The target is an Fe-S cluster protein from the Bacteria candidate phyla.

Target sequence: MTDEVMARAVSGPGSSTSRRGPLLYSDVIRERWRRPRFRGDLPGASAVAEDVNPLCGDRVRLMLALADDRVAGARFVGDSCAICTASADVVAELVVGRSRVEALTVDAADVLAVLQADIRPTRMRCVTLPLSVLAAALKGKR

Starting minibinder sequence: NLEELIMKKEILLENIYDSMEELYERYVKKKKKGEKVSDKEFEKNLKFLQTMRFKINKMTDEEFEKFLKALQ

A model of the two together, with the target as the first chain:
Amino acid sequence: MTDEVMARAVSGPGSSTSRRGPLLYSDVIRERWRRPRFRGDLPGASAVAEDVNPLCGDRVRLMLALADDRVAGARFVGDSCAICTASADVVAELVVGRSRVEALTVDAADVLAVLQADIRPTRMRCVTLPLSVLAAALKGKR
Amino acid sequence: NLEELIMKKEILLENIYDSMEELYERYVKKKKKGEKVSDKEFEKNLKFLQTMRFKINKMTDEEFEKFLKALQ
Repeated sequence: MTDEVMARAVSGPGSSTSRRGPLLYSDVIRERWRRPRFRGDLPGASAVAEDVNPLCGDRVRLMLALADDRVAGARFVGDSCAICTASADVVAELVVGRSRVEALTVDAADVLAVLQADIRPTRMRCVTLPLSVLAAALKGKR
Repeated sequence: NLEELIMKKEILLENIYDSMEELYERYVKKKKKGEKVSDKEFEKNLKFLQTMRFKINKMTDEEFEKFLKALQ
């Protein structure tokens, strides 16, 4: 079973690579995955949350520093796919400078606009996981 | 070349994601039909795919190139 699963992952359905074209991720997704701008710890974070996608195992922890009900700083850490990493980086970027209420209005459409990508429905959880983490962080204790 | 290596890594990672989705869809379909299915085997196979994804995702370009060569 394990050998069969490995074979499918590496060489089996992988023969369908011609159907997906030469590159699967947008330039924005790839750049943010390789060089995220907001990855790292945030000393003095006052709002923190973490969640995991139970299917793929992607994990995102978002750390926010709130000052006068505004997001003064944001950082994230985790182990996640390119789409989820890029999404977390975009979410962190979009919320800095916003009030709590304004930060909660950031949605998937806002993130997708920055990522410049057509995301398959089965991968949309990769885009939305950082948003659910953001909501959890902002609705918790200050 | 480097562009080909990057594309191969992206394709491999997407294939692993597709395998996890297939595994989950098959598992859920059997559960809904009342067919017998091993929760333990599903979890073992899913964990294997997750582990492989994490390892590949963290590889540098050089490490991934060596990984591909070792598969041949």

All structures and binding outcomes described here are computed predictions, not laboratory measurements.

Q: In the starting binder, Q50 hydrogen-bonds to the backbone of target P54 and L55 and rests against C56, while K58 forms a salt bridge with target D79. What does Q50E/K58R do?

A: Predicted affinity is lower, so the starting design stays. The candidate cannot be placed reliably on the target, leaving its new contacts unknown. Glutamate lacks the amide that lets glutamine donate hydrogen bonds to backbone carbonyls, which makes Q50E a plausible cause, though the bulkier arginine may contribute.

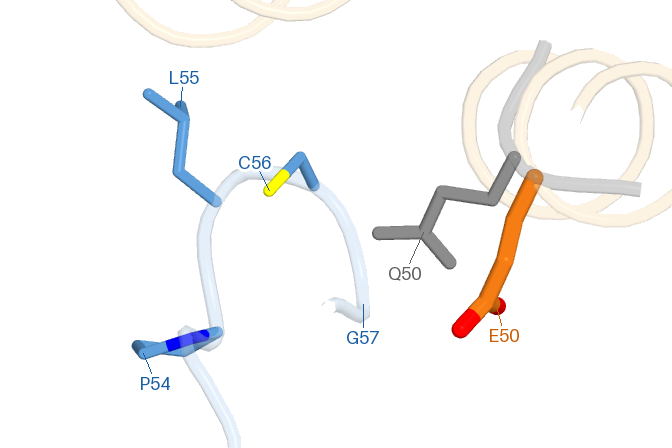
Q50E is shown with the old side chain in gray, the new one in orange and target P54, L55, C56 and G57 in blue. Only one of the repeated predictions is pictured each time, with dashes for its possible hydrogen bonds; a bond that most other predictions lack is treated as absent in the text.

Q: Binder Y17 lies against target C56, C81 and R123 and hydrogen-bonds to D58. From the second helix, binder F54 touches target G57 and D79. How does Y17G/F54M fare?

A: This candidate has lower predicted affinity and is set aside. No dependable bound arrangement emerges. Glycine removes the whole side chain and tends to destabilize helices, so it probably costs both packing and rigidity, but its effect cannot be separated from the loss of the ring at position 54.

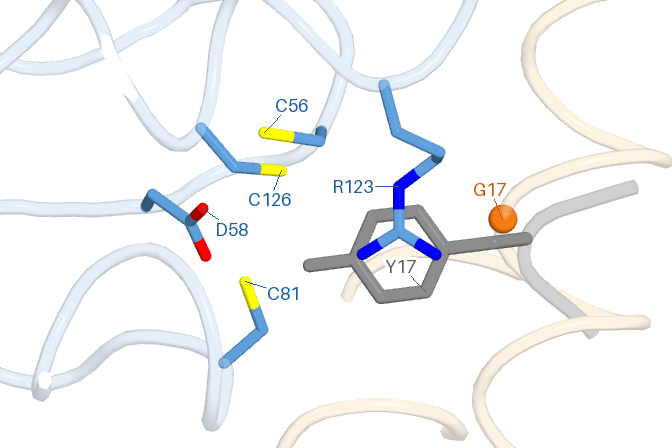
Y17G is shown among target C56, D58, C81 and R123.

Q: Binder Q50 holds the target backbone at P54 and L55, and binder F54, a helical turn away, covers target G57 and D79. What follows from Q50A/F54H?

A: Predicted affinity is lower than for the starting design. A50 only grazes target C56, H54 keeps target D79 but not G57, and binder E14 stops packing against target Y25. The missing backbone hydrogen bonds are a likely cost, since neither alanine nor the earlier glutamate can replace the amide, although position 54 also loses contact.

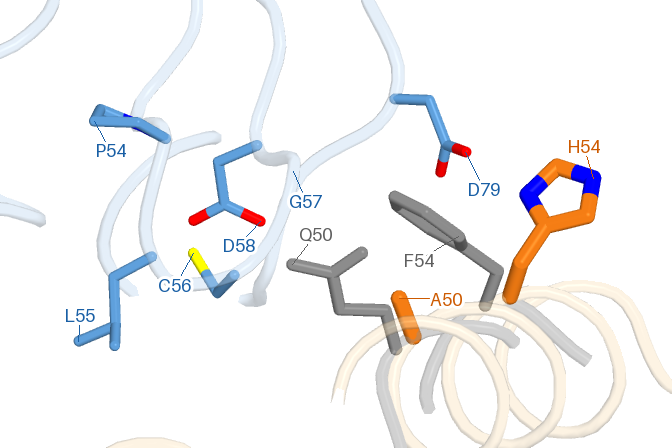
Q50A/F54H appears beside target P54, L55, C56, G57 and D79.

Q: The next candidate carries N15S/S19A/E41F. Binder N15 sits against target A9, S19 brushes target R8 and A9, and E41 touches target M1. What is the result?

A: Predicted affinity is about the same, and the substitutions are not kept. S15 retains a faint contact with target A9, while A19 and F41 have no lasting partner. These contacts near the target's N-terminus appear to contribute little, unless opposing effects cancel.

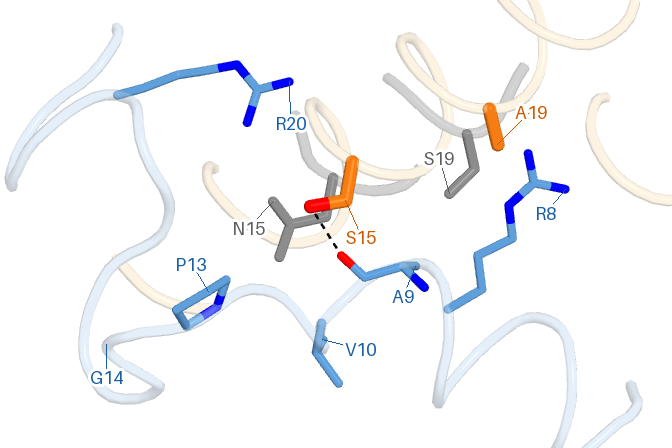
N15S/S19A is drawn near target R8, A9 and V10.

Q: What about I16V/Y17R/D61N? Binder I16 lightly touches target A9, Y17 engages target C56, D58, C81 and R123, and binder D61, in the third helix, has no regular contact.

A: Predicted affinity is far lower, and the starting design stands. The complex is too uncertain to reveal new contacts. Arginine at position 17 would bring a positive charge close to target R123 while removing an aromatic ring. That is a reasonable explanation, although the two milder substitutions are not tested alone.

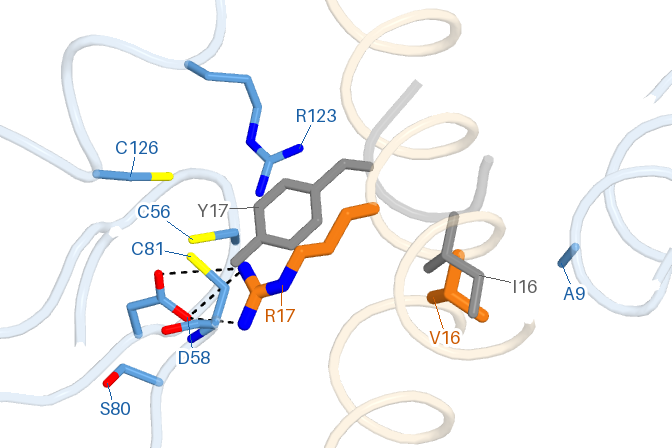
I16V/Y17R is shown with target A9, C56, D58, C81 and R123.

Q: Binder K58 pairs its charge with target D79, and binder L71 just reaches target V10. How does K58Q/L71I compare with the starting design?

A: There is essentially no change in predicted affinity, so neither substitution is adopted. Q58 gives up the salt bridge and only skims target D79, while I71 settles against target V10. Either the bridge is worth little, as is common on protein surfaces, or the added hydrophobic contact offsets its loss.

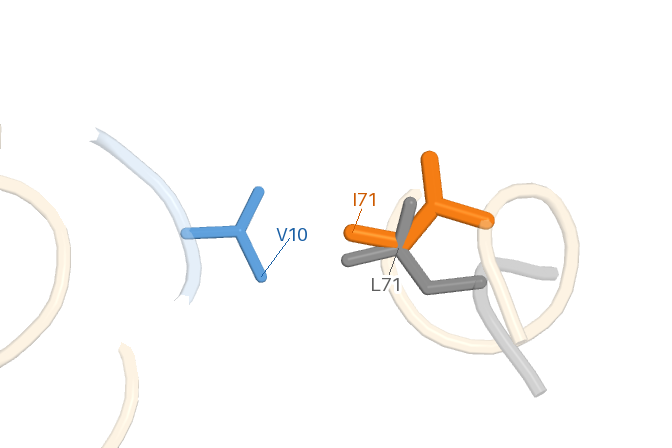
L71I is drawn next to target V10.

Q: On the binder's first helix, L13 leans on target W33. Its neighbor E14 touches target L24, hydrogen-bonds to Y25 and forms salt bridges with R120 and R123. What happens with L13R/E14Q?

A: The result is far lower predicted affinity, and the pair is dropped. The binder finds no well-defined position. Glutamine has nearly the shape of glutamate but no charge, so it cannot bridge to the two target arginines in the same way. A new arginine next door may worsen the electrostatic mismatch.

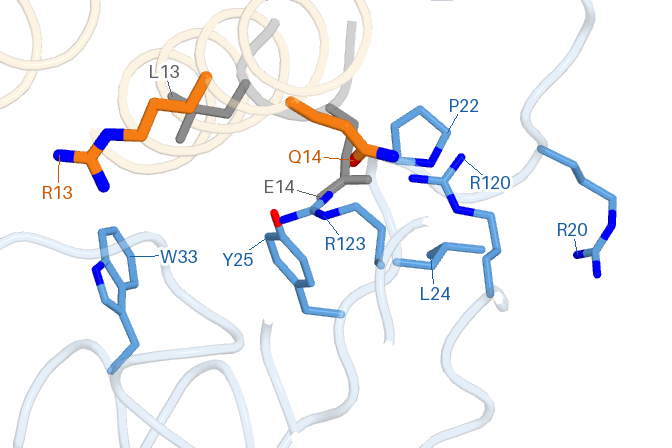
L13R/E14Q appears with target L24, Y25, W33, R120 and R123.

Q: L13Q/Y17H replaces the binder leucine that meets target W33 and the tyrosine that meets target C56, D58, C81 and R123. Where does predicted affinity go?

A: Predicted affinity is higher, and this candidate becomes the best design so far. Q13 lightly touches target Y25, while H17 still lies against target C56 and R123 but loses the hydrogen bond to D58. Binder M20 gains packing with target L55, and binder R53 with target C56. The smaller ring may let both helices sit closer to that target loop, though either substitution could be responsible.

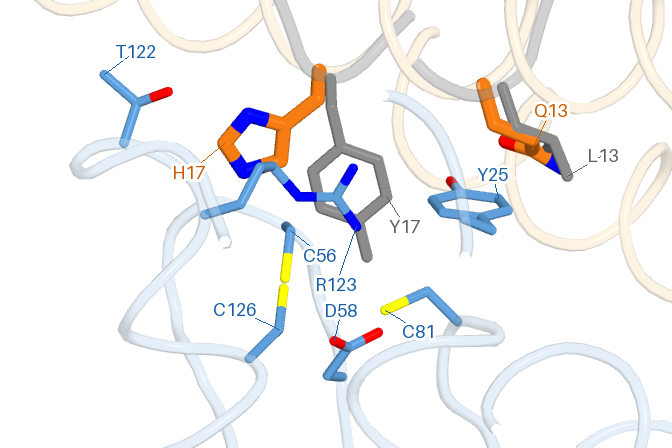
L13Q/Y17H is shown among target Y25, C56, D58, C81 and R123.

Q: In this new background, binder I11 touches target L24, E14 engages target Y25, R120 and R123, and L49 touches target V5. What does I11F/E14D/L49Y bring?

A: It brings lower predicted affinity and is not retained. F11 has no stable contact, and Y49 stays on target V5. D14 keeps both salt bridges, adds another to target R20 and touches L24, but loses Y25. The packing just gained by binder M20 and R53 also disappears. Charge alone may not be enough at position 14, where glutamate's reach could matter, but the other substitutions may share the blame.

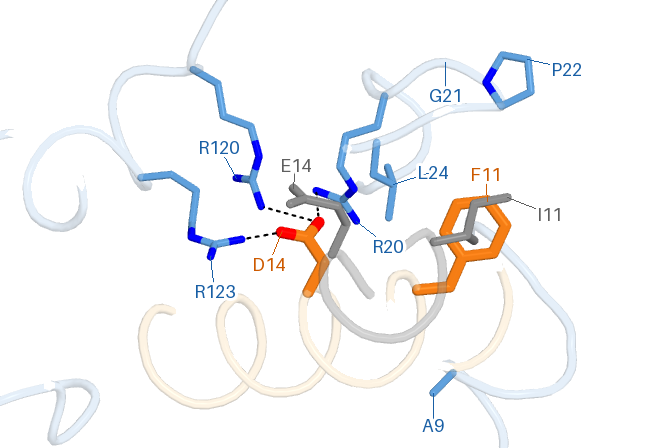
I11F/E14D is drawn with target R20, L24, R120 and R123.

Q: Binder L12 rests on target V10, and binder D18 forms a salt bridge with target R120. What if both become serine, in L12S/D18S?

A: Predicted affinity comes out lower, leaving the best design so far unchanged. S12 hydrogen-bonds to the backbone of target V10, which binder F67 now also touches. However, S18 has no steady partner and binder E21 slips off target L55. The new contacts apparently do not repay the loss of a hydrophobic side chain and a charge pair.

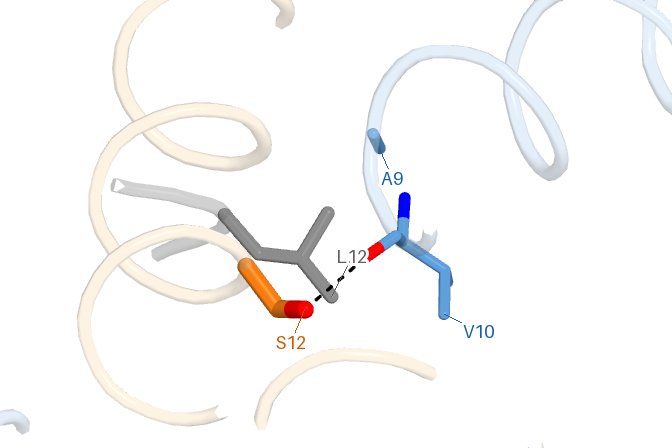
L12S appears beside target A9 and V10.

Q: Consider E14M/F67L. Binder E14 hydrogen-bonds to target Y25 and pairs with R120 and R123, while binder F67 lies against target M6. How does this candidate do?

A: Its predicted affinity is far lower, and it is discarded. There is no trustworthy complex to inspect. Methionine has length but no carboxylate, so it would leave the target arginines without this partner. That fits the earlier candidate containing E14Q, although F67L could add to the loss.

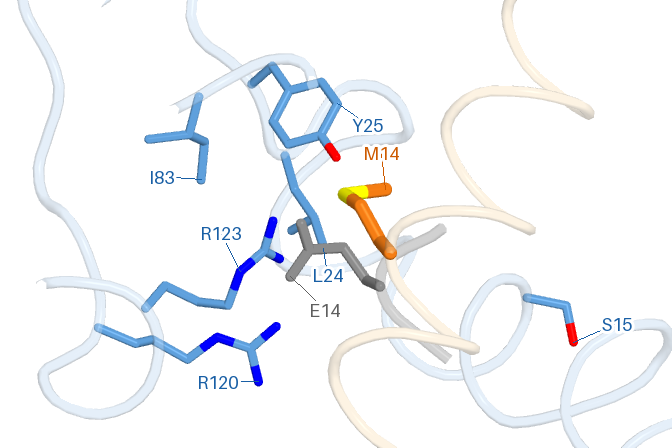
E14M is shown near target L24, Y25, R120 and R123.

Q: E14K/F54L/K58V alters the same binder glutamate, along with F54, which covers target G57 and D79, and K58, which now only brushes target D79. What is the effect?

A: Predicted affinity is again far lower, and nothing is carried forward. The binding geometry is unresolved, but lysine at position 14 would face target R120 and R123 with a like charge. Every candidate that removes this negative charge suffers a large predicted loss, which points to position 14 even though each includes other substitutions.

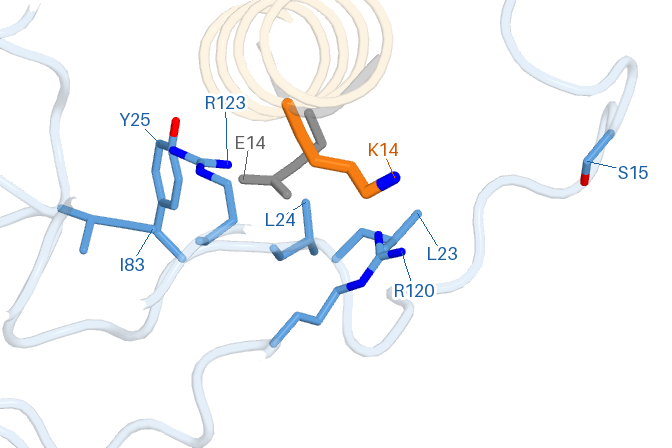
E14K is drawn among target L24, Y25, R120 and R123.

Q: Binder E3 and K9 lie early in the first helix, and neither has a consistent contact with the target. What comes of E3R/K9Q?

A: Higher predicted affinity makes this the best design so far. R3 lies against target L23, and Q9 grazes target W33. Binder I6 now also reaches target L23, and binder E10 gains a hydrogen bond to the backbone of target L24. Arginine's long hydrocarbon stem can pack against leucine, so the pair may help fasten this end of the helix to the target loop.

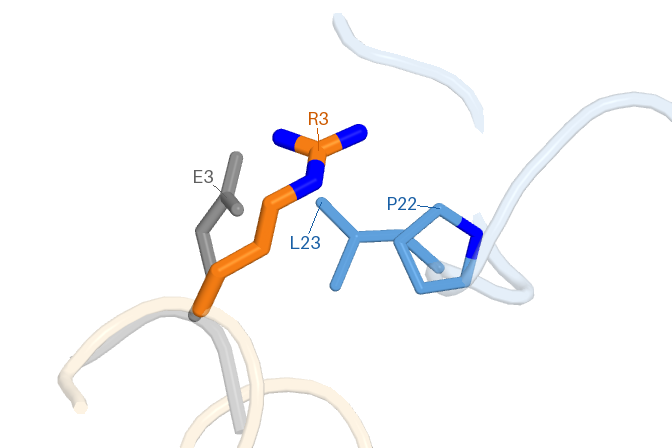
E3R appears next to target P22 and L23.

Q: Binder E10 now hydrogen-bonds to the backbone of target L24 and Y25 and pairs with R30. Binder N57 touches target W33 and hydrogen-bonds to the backbone of S80. How does E10T/N57H turn out?

A: Predicted affinity is far lower, so E10 and N57 stay. No bound position can be assigned with confidence. Threonine is uncharged and probably too short to span the target loop and R30, while histidine may not reproduce asparagine's hydrogen-bond geometry. Either substitution could account for the result.

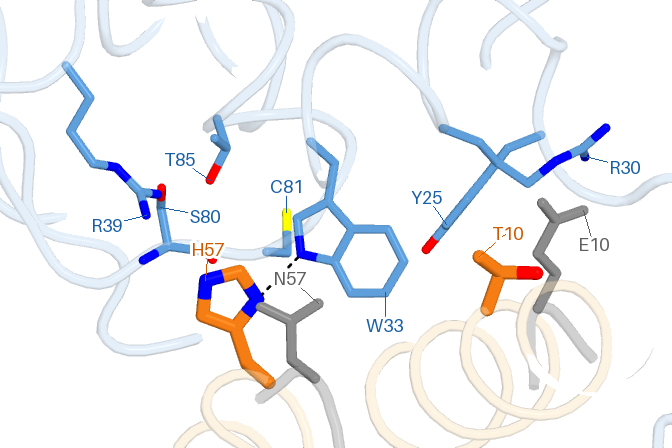
E10T/N57H is shown with target Y25, R30, W33 and S80.

Q: Binder R3 rests on target L23, and binder H17 on target R123. What happens when R3E/H17Y restores the starting residues at both positions?

A: The candidate shows far lower predicted affinity, and R3 and H17 are kept. E3 only skims target P22 and L23. Y17 touches target C56, R123 and C126 and hydrogen-bonds to the backbone of T122, so its contacts do not explain the loss. A looser hold on target L23 may contribute, and at least one of R3 and H17 evidently matters to the prediction.

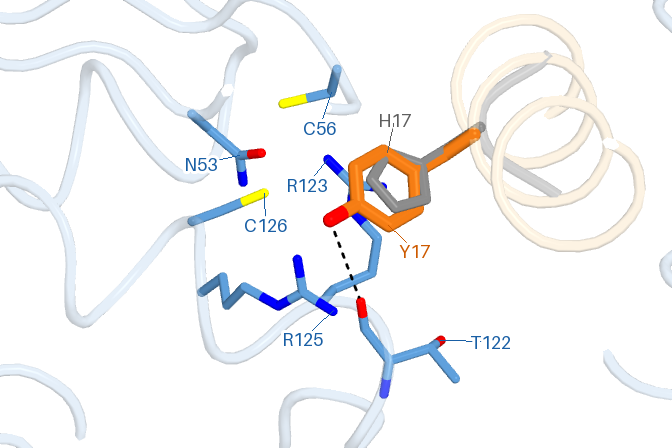
H17Y is drawn among target C56, T122, R123 and C126.

Q: On the binder's second helix, N45 makes slight contact with target T2 and V5, and F54 lies over target G57 and D79. What does N45K/F54Y do?

A: Predicted affinity is lower, and the pair is passed over. K45 touches target M1, while Y54 keeps target D79 but loses G57, as histidine did. A more polar ring may sit less well against this glycine, although position 54 is never changed alone.

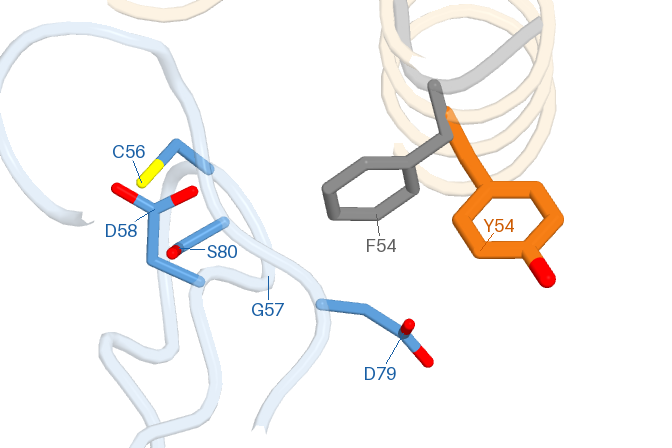
F54Y appears beside target G57, D58 and D79.

Q: Binder M7 lies along target P22, L23 and L24, I11 touches target L24, and M52 meets target M6. How does M7Y/I11K/M52L fare?

A: Predicted affinity is higher, and all three substitutions are adopted. Y7 lies against target L23 and L24, K11 keeps target L24, and L52 keeps target M6. Binder E21 also gains contact with target T122. The tyrosine ring may offer the two leucines a firmer surface than flexible methionine, but the contacts change too little to identify the cause.

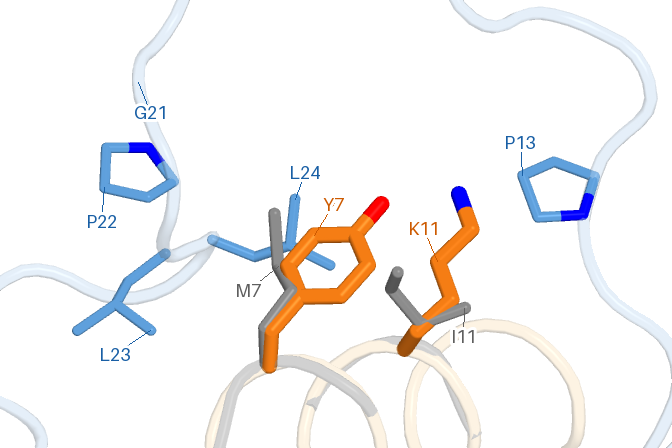
M7Y/I11K is shown along target P22, L23 and L24.

Q: Binder E10 holds the backbone of target L24 and Y25 and pairs with R30. Binder E21 touches target L55 and T122 and pairs with R125. What follows from E10D/E21L?

A: Far lower predicted affinity follows, and both glutamates stay. D10 preserves the packing and the salt bridge but loses the backbone hydrogen bonds, presumably because it is one carbon shorter. L21 still touches target L55 and T122 but cannot pair with R125. Since packing survives at both positions, the lost polar interactions are the likely cause.

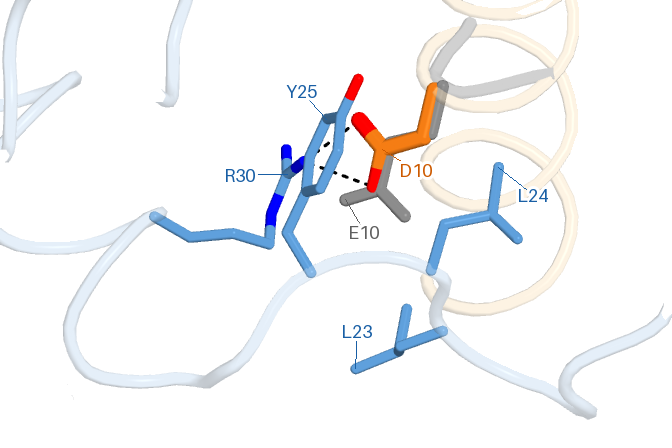
E10D is drawn with target L23, L24, Y25 and R30.

The best design overall carries E3R/M7Y/K9Q/I11K/L13Q/Y17H/M52L. Its predicted affinity is far higher than that of the starting design, and its interface is modelled with confidence.

Final sequence: NLRELIYKQEKLQENIHDSMEELYERYVKKKKKGEKVSDKEFEKNLKFLQTLRFKINKMTDEEFEKFLKALQ

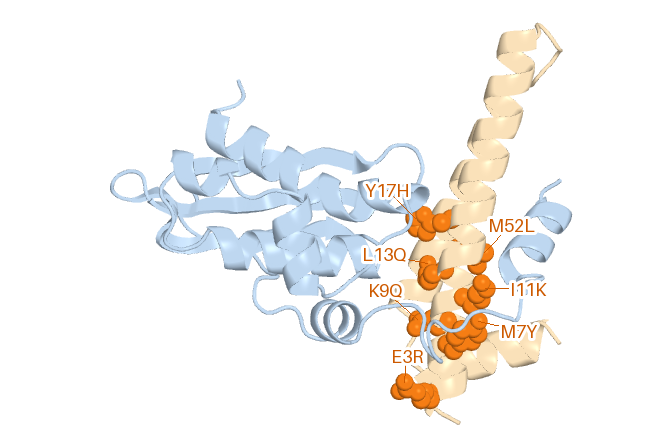
The whole final complex shows the target in pale blue and the binder in pale orange, with side chains that differ from the start as orange spheres.

The predictions favor a binder whose first helix presents acidic side chains to the target's arginines. Glutamate at position 14 serves target Y25, R120 and R123, and glutamate at position 10 spans target R30 and the backbone of L24 and Y25. Binder D18 and E21 add bridges to target R120 and R125. Around these, the favored design lays long or aromatic side chains (R3, Y7 and K11) against target L23 and L24, and combines Q13 with a compact histidine at position 17, beside target C56 and R123.

On the second helix, the predictions favor amides at positions 50 and 57 for hydrogen bonds to the target backbone, phenylalanine at 54 against target D79, and a hydrophobic residue at 52 against target M6. Because substitutions always come in groups, each preference is an inference. The changes to avoid appear to be neutralizing or reversing the charge at position 14, shortening E10 or E14, removing the acids at 18 and 21, placing glycine or arginine at 17, and giving up the amide at 50.